# Swap by swap: a nanobody against a DUF433 protein

The target was a bacterial DUF433 domain-containing protein.

Target sequence: MGNNLITISPEIMGGTPVFGGTRVPVQTLFEYLEAGDTIDDFLDGFPTVTREQVVAVLETAKVRVLTEVR

Starting nanobody, numbered sequentially: EVQLVESGGGLVQPGGSLRLSCAASGFTFKIHIAIHWVRRAPGKGEELVARIGFRDGETYYADSVKGRFTISADISKNTAYLQMNSLRVEDTAVYYCARGYLIYYGGDYSYYIHHWGQGTLVTVSS

Modelled complex:
Amino acid sequence: MGNNLITISPEIMGGTPVFGGTRVPVQTLFEYLEAGDTIDDFLDGFPTVTREQVVAVLETAKVRVLTEVR
Amino acid sequence: EVQLVESGGGLVQPGGSLRLSCAASGFTFKIHIAIHWVRRAPGKGEELVARIGFRDGETYYADSVKGRFTISADISKNTAYLQMNSLRVEDTAVYYCARGYLIYYGGDYSYYIHHWGQGTLVTVSS
Repeated sequence: MGNNLITISPEIMGGTPVFGGTRVPVQTLFEYLEAGDTIDDFLDGFPTVTREQVVAVLETAKVRVLTEVR
Repeated sequence: EVQLVESGGGLVQPGGSLRLSCAASGFTFKIHIAIHWVRRAPGKGEELVARIGFRDGETYYADSVKGRFTISADISKNTAYLQMNSLRVEDTAVYYCARGYLIYYGGDYSYYIHHWGQGTLVTVSS
């Protein structure tokens, strides 16, 4: 059974969206990048998250921006 | 390659003072991290004693040490300090320096600790 990219469970940080298989909120990635940190800086702080997961989240956000969802 | 090396522990009489140092290497003090001092007394669990966050310079102190201990950092030396004054026998413990990273969720945040030093022993004997 593969991990979901993002997990939302009331048993994990009160339902905060986290990277699958971790307790690391997805929001944390965006806050780091917005503050000027690199993906490598983020992964150093949260080694349970993989680079593949980070890129997949960014790709999801990219697709949404480029399709101009109404 | 992340290392945290504590120093400055030792034997001291009640009412005395000690200054602990935490020399960091393999990283610099950036806005997303905090340095924590955590102590473990014999037969007791871990207690967060103090924290200094570099996002806004905010400090935290446990009620048991408030007014007696002061955490600080010298960014140019990549070193954090814990000044411990008016020491009591119950302050006897191994003191660990730890690095935590900010975790953001909603409009809140907390720190996730994942790197620890080896500890330095503080003994306050009456």

All structures and binding effects described here were computed predictions, not laboratory measurements.

## Step 1: L to P at position 102, Y to I at position 112

In the nanobody's CDR3 loop, L102 made a backbone hydrogen bond to target Y32, and Y112 rested against target F46. Swapping both was predicted to boost binding, and this variant became the template for further swaps.

Both contacts survived, while P102 also packed against target Y32 and binder I31 met target A35. The added nonpolar contact may have helped, though neither swap could be credited alone.

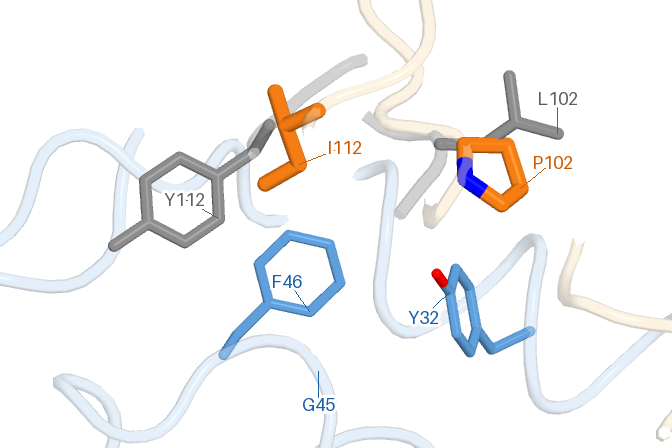
L to P at position 102 and Y to I at position 112, with old side chains gray, new ones orange, and target Y32, G45 and F46 blue. In every panel, a dashed line is a polar contact in that particular model; the text follows the consensus of the predictions, so the two can differ.

## Step 2: R to M at position 55

R55, in CDR2, only grazed target A35. With methionine there, predicted affinity decreased sharply, and no reliable binding pose emerged. So slight a contact did not explain the loss, although positive charge may have suited this acidic site.

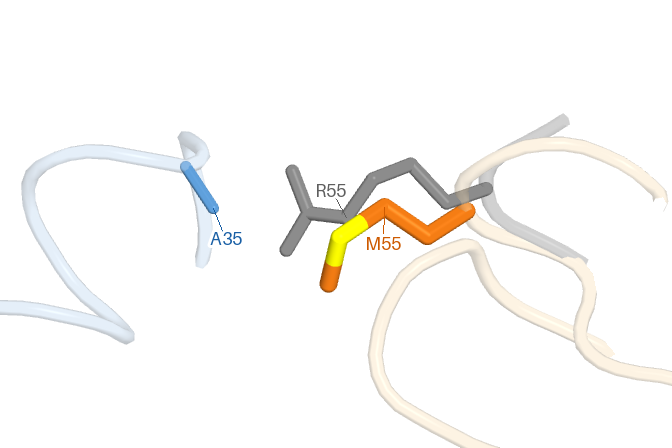
R to M at position 55, overlaid on the template's pose near target A35.

## Step 3: Y to H at position 101, Y to T at position 104

Binder Y101 touched target Y32 and G45 and hydrogen-bonded to D44, while binder Y104 lay across the target's helical Q27, T28, E31 and Y32. The variant came out far behind in the prediction, without a dependable pose. Shrinking two aromatic side chains probably removed too much packing surface.

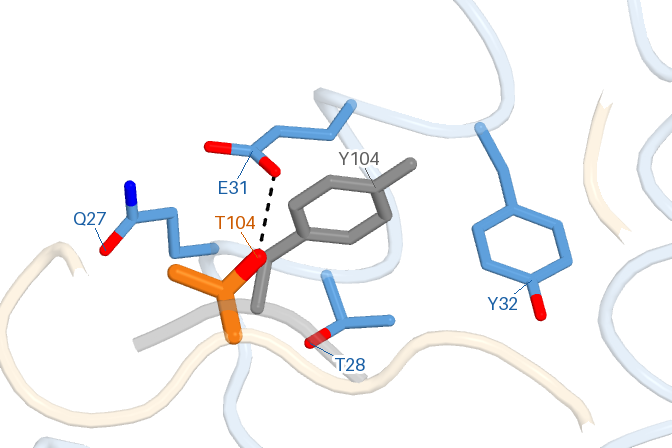
Y to T at position 104, beside target Q27, T28, E31 and Y32.

## Step 4: H to Y at position 32, P to M at position 102

H32, in CDR1, touched target Y32, D37 and D41, hydrogen-bonding to D37. Binder P102 also leaned on target Y32. Together the swaps brought a predicted loss.

The new tyrosine kept its neighbours but lacked the hydrogen bond, and M102 retained only its backbone bond. Either missing contact could have mattered.

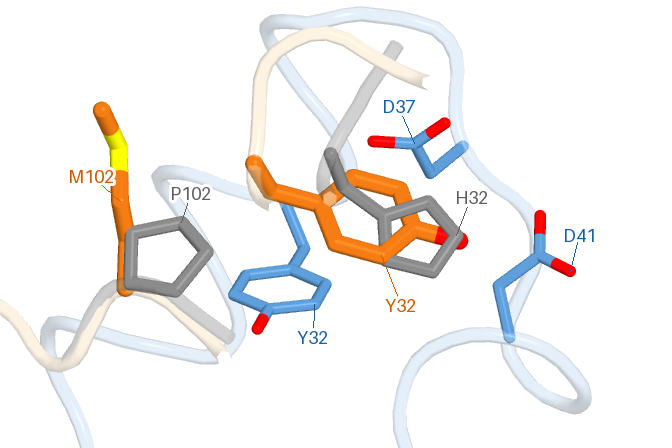
H to Y at position 32 and P to M at position 102, with target Y32, D37 and D41.

## Step 5: K to M at position 30, I to M at position 112

K30, in CDR1, formed a salt bridge with target D41, and binder I112 touched target F46. Two methionines were predicted to diminish binding greatly, leaving the pose uncertain. Methionine has lysine's reach but no charge, so the salt bridge was a plausible casualty.

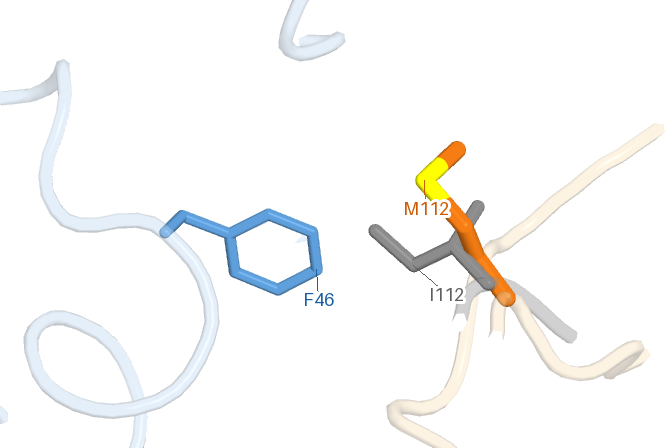
I to M at position 112, overlaid on the template's pose beside target F46.

## Step 6: I to R at position 31

I31, in CDR1, sat against target A35. Predicted affinity increased with arginine, and the swap was carried forward.

R31 hydrogen-bonded to the backbone of target A35, which isoleucine's side chain cannot do. That bond, and positive charge near target D37, apparently outweighed some packing lost by binder H32 and Y101.

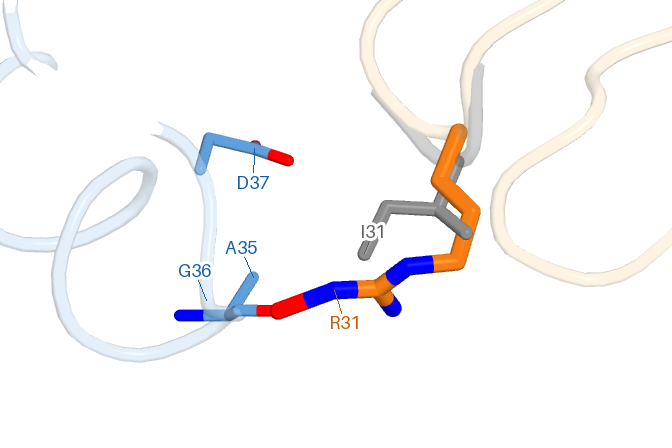
I to R at position 31, with target A35, G36 and D37.

## Step 7: H to R at position 32

Binder H32 now nestled against target Y32 and D41. Arginine came out behind in the prediction.

It formed a salt bridge with target D37 and bonded to the backbone of E31, but binder K30 lost its bridge to D41 and CDR3 contacts shifted. The new bridge seemingly came at its neighbours' expense.

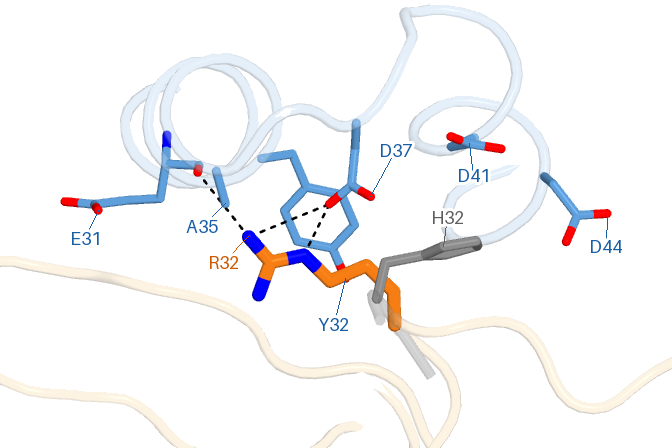
H to R at position 32, among target E31, Y32, D37 and D41.

## Step 8: R to L at position 31, P to E at position 102

Binder R31 bonded to the backbone of target A35, and binder P102 pressed on target Y32. The result was a large predicted loss, with no trustworthy pose. Removing a positive charge and adding a negative one probably suited the acidic surface poorly.

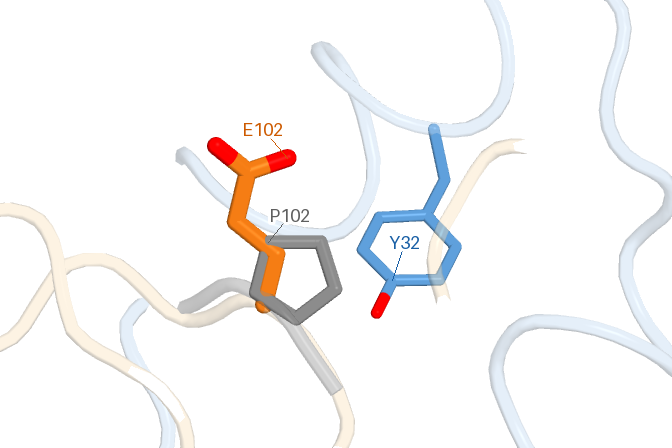
P to E at position 102, overlaid on the template's pose beside target Y32.

## Step 9: Y to V at position 101, P to L at position 102

Binder Y101 touched target D44 and G45, hydrogen-bonding to D44, while P102 held target Y32. This pair, which restored the starting leucine, came out ahead in the prediction and became the template.

V101 packed against target G45 and F46, and L102 kept both of proline's contacts. Binder H32 took up a hydrogen bond to D44, and binder Y105 and H114 reached target P25 and F46, respectively. Perhaps the pair let the loop settle better onto nonpolar surface.

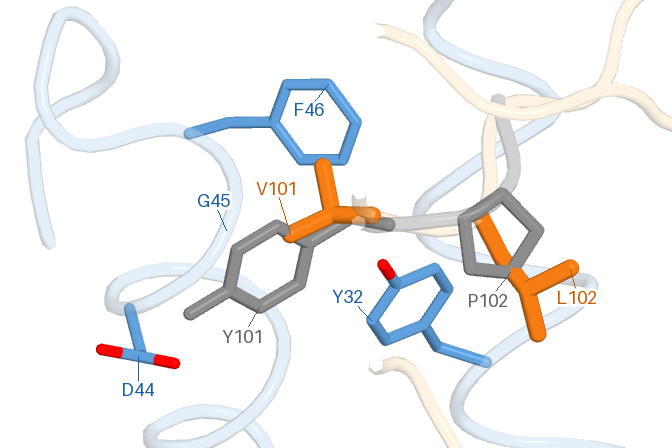
Y to V at position 101 and P to L at position 102, with target Y32, D44, G45 and F46.

## Step 10: R to N at position 99, I to E at position 103

In CDR3, R99 gripped target D44 through a salt bridge and a hydrogen bond, and I103 lay against target P25 and F46. Predicted affinity decreased steeply, and the pose was unresolved. Asparagine cannot form a salt bridge, and glutamate likely fitted the greasy patch badly.

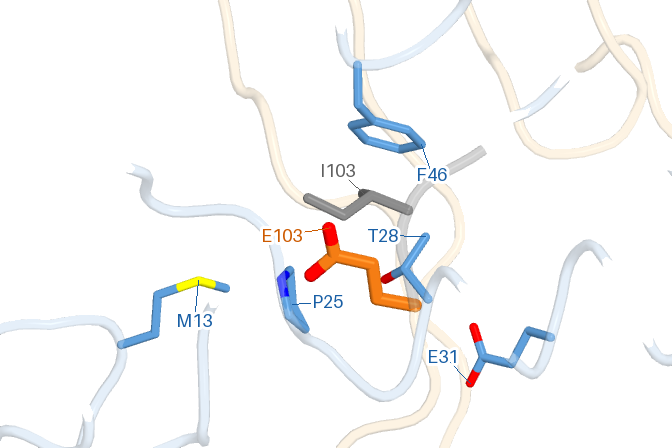
I to E at position 103, near target M13, P25, T28, E31 and F46.

## Step 11: Y to F at position 104, Y to L at position 105

Binder Y104 spanned target Q27, T28, E31 and Y32, and Y105 covered the target's loop residues M13 and P25. These swaps were predicted to diminish binding.

F104 kept most contacts but lost target Q27, while L105 traded target P25 for T16. Hydrophobicity alone seemed not to replace the tyrosines' shape and hydroxyl groups.

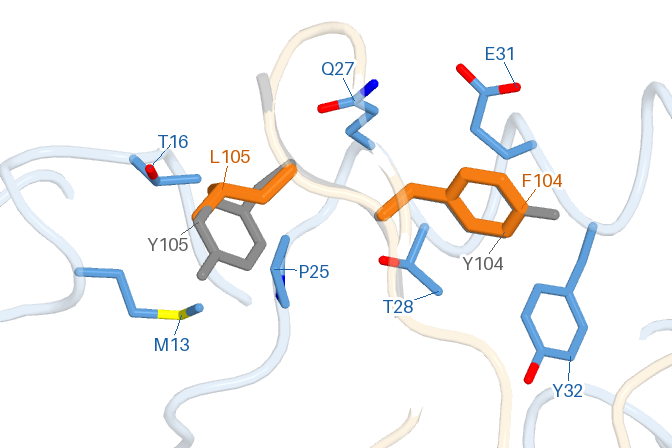
Y to F at position 104 and Y to L at position 105, with target M13, T16, P25, Q27, T28, E31 and Y32.

## Step 12: R to K at position 31, Y to E at position 104

In this template, binder R31 formed a salt bridge with target D37, and Y104 lay along the target's helical residues. A heavy predicted loss followed, without a convincing pose. Since lysine kept the charge, suspicion fell more on the glutamate, introduced near target E31.

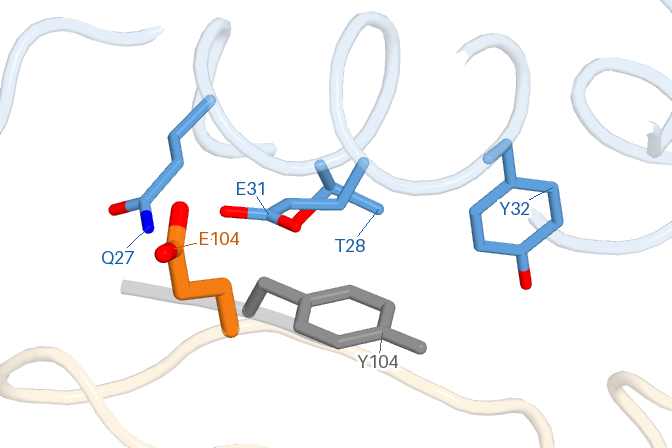
Y to E at position 104, overlaid on the template's pose by target Q27, T28, E31 and Y32.

## Step 13: K to N at position 30

Binder K30 paired with target D41. Asparagine alone put the design far behind in the prediction, with no settled pose. Like step 5, this suggested a need for positive charge here.

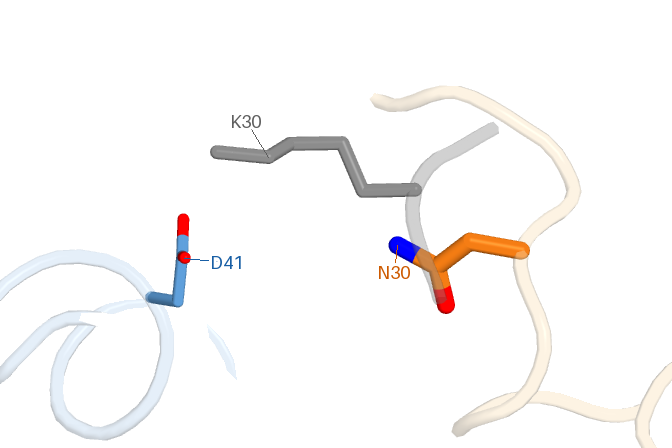
K to N at position 30, beside target D41.

## Step 14: H to K at position 114

Late in CDR3, H114 hydrogen-bonded to the backbone of target G45 and touched F46. Lysine was predicted to diminish binding severely, and the nanobody could not be placed reliably. A flexible chain probably could not mimic the ring, even with added positive charge.

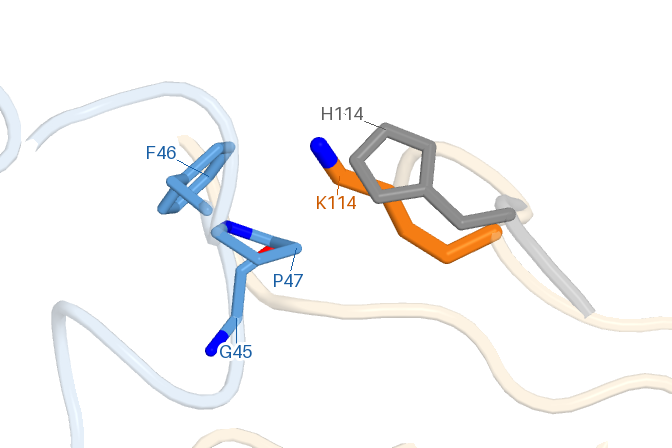
H to K at position 114, overlaid on the template's pose near target G45, F46 and P47.

## Step 15: Y to H at position 104

Besides its broad packing, binder Y104 made a backbone hydrogen bond to target T28. With histidine, predicted affinity decreased greatly.

H104 merely brushed target E31. New bonds appeared elsewhere, but binder Y105 left target M13 and P25, and binder G106 lost its bond to Q27. The larger ring apparently positioned this whole stretch.

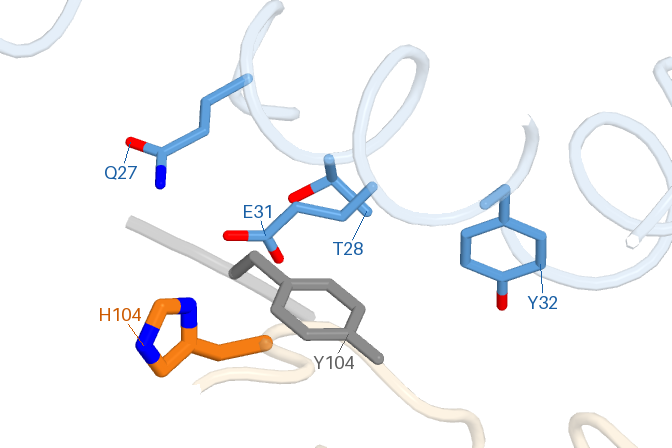
Y to H at position 104, with target Q27, T28, E31 and Y32.

## Step 16: H to M at position 32, Y to N at position 105

Binder H32 hydrogen-bonded to target D44 and the backbone of D41, while Y105 covered target M13 and P25. The predicted loss was large, and no clear pose remained. Methionine cannot donate those bonds and asparagine offers little nonpolar surface, so either could have been responsible.

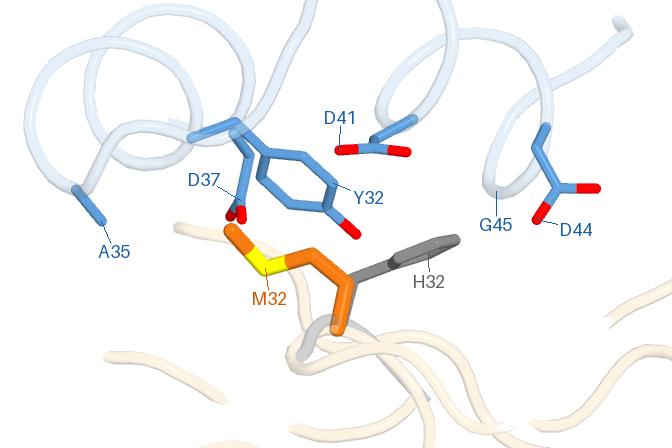
H to M at position 32, overlaid on the template's pose among target Y32, D37, D41 and D44.

## Step 17: V to Y at position 101, L to S at position 102

Binder V101 contacted target G45 and F46, and L102 leaned on target Y32. In the prediction, this variant finished far behind.

Y101 regained its hydrogen bond to target D44 as binder H32 lost its own, and S102 kept only the backbone bond. Competition for D44 and reduced packing were both plausible causes.

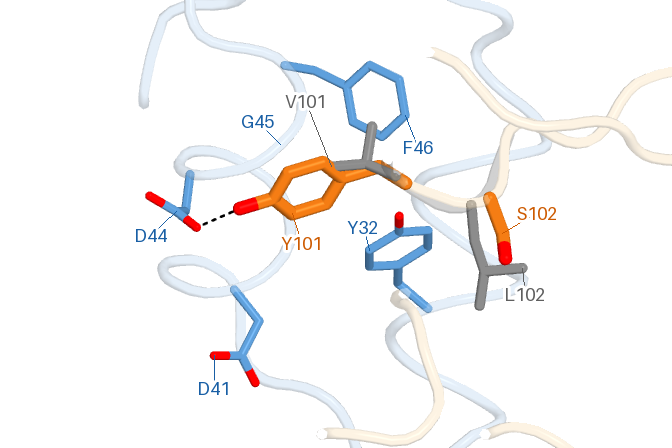
V to Y at position 101 and L to S at position 102, with target Y32, D44, G45 and F46.

## Step 18: L to S at position 102, I to S at position 103

Binder L102 and I103 together covered target Y32, P25 and F46. Two serines produced a steep predicted loss.

S102 still packed against target Y32, but S103 scarcely reached T28 and F46. Binder Y104 and Y105 lost hold of target T28 and P25, respectively, suggesting that hydrophobic bulk had supported the neighbouring tyrosines.

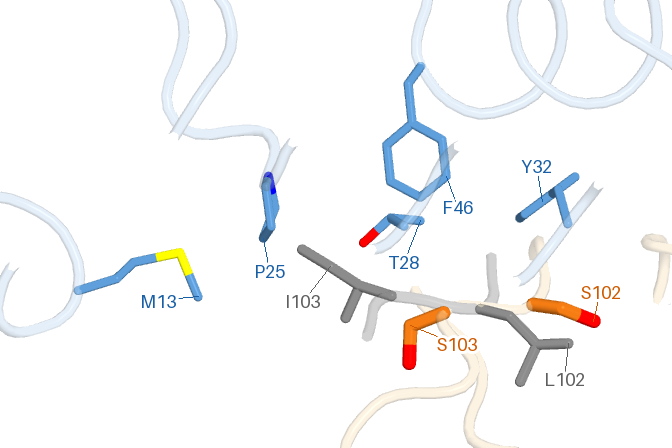
L to S at position 102 and I to S at position 103, with target P25, T28, Y32 and F46.

## Step 19: H to R at position 32, Y to S at position 105

Binder H32 engaged target Y32, D41 and D44, and Y105 rested on target M13 and P25. Predicted affinity decreased drastically, leaving no credible pose. Arginine had already fallen behind in step 7, and removing the tyrosine ring may have compounded that.

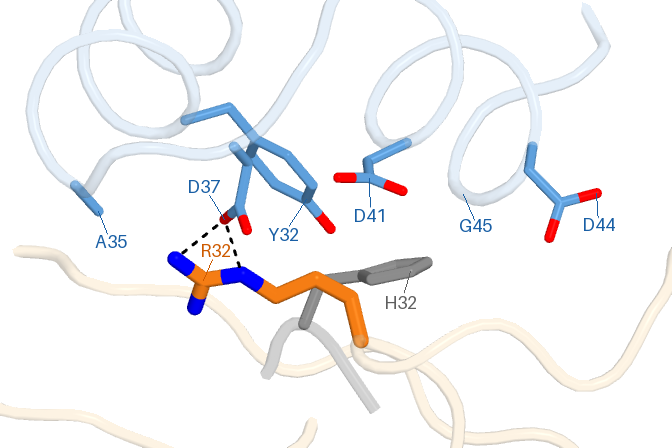
H to R at position 32, among target Y32, D37, D41 and D44.

## What the predictions favored

The best design was the template from step 9: EVQLVESGGGLVQPGGSLRLSCAASGFTFKRHIAIHWVRRAPGKGEELVARIGFRDGETYYADSVKGRFTISADISKNTAYLQMNSLRVEDTAVYYCARGVLIYYGGDYSYIIHHWGQGTLVTVSS

It carried I to R at position 31, Y to V at position 101 and Y to I at position 112. It came out far ahead of the start in the prediction, with moderate confidence in its modelled interface.

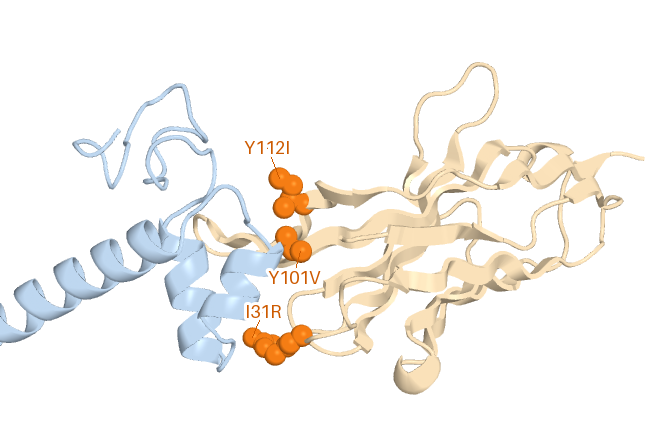
The final complex, with the target pale blue, the binder pale orange and side chains that differ from the start as orange spheres.

Facing the target's D41, D37 and D44, the predictions favored positive side chains at binder positions 30, 31 and 99, respectively. They also preferred compact, hydrogen-bonding histidines at binder positions 32 and 114.

The remaining interface favored CDR3 packing. Aliphatic residues at binder positions 101, 102, 103 and 112 covered target P25, Y32, G45 and F46, although these positions were only changed in paired swaps. Tyrosine was preferred at binder position 104, against target Q27, T28, E31 and Y32, and at 105, against target M13 and P25.

The predictions argued against acidic or small polar residues across binder positions 102 to 105, against neutralizing binder K30 or R55, and against replacing either interface histidine with a long, positively charged side chain.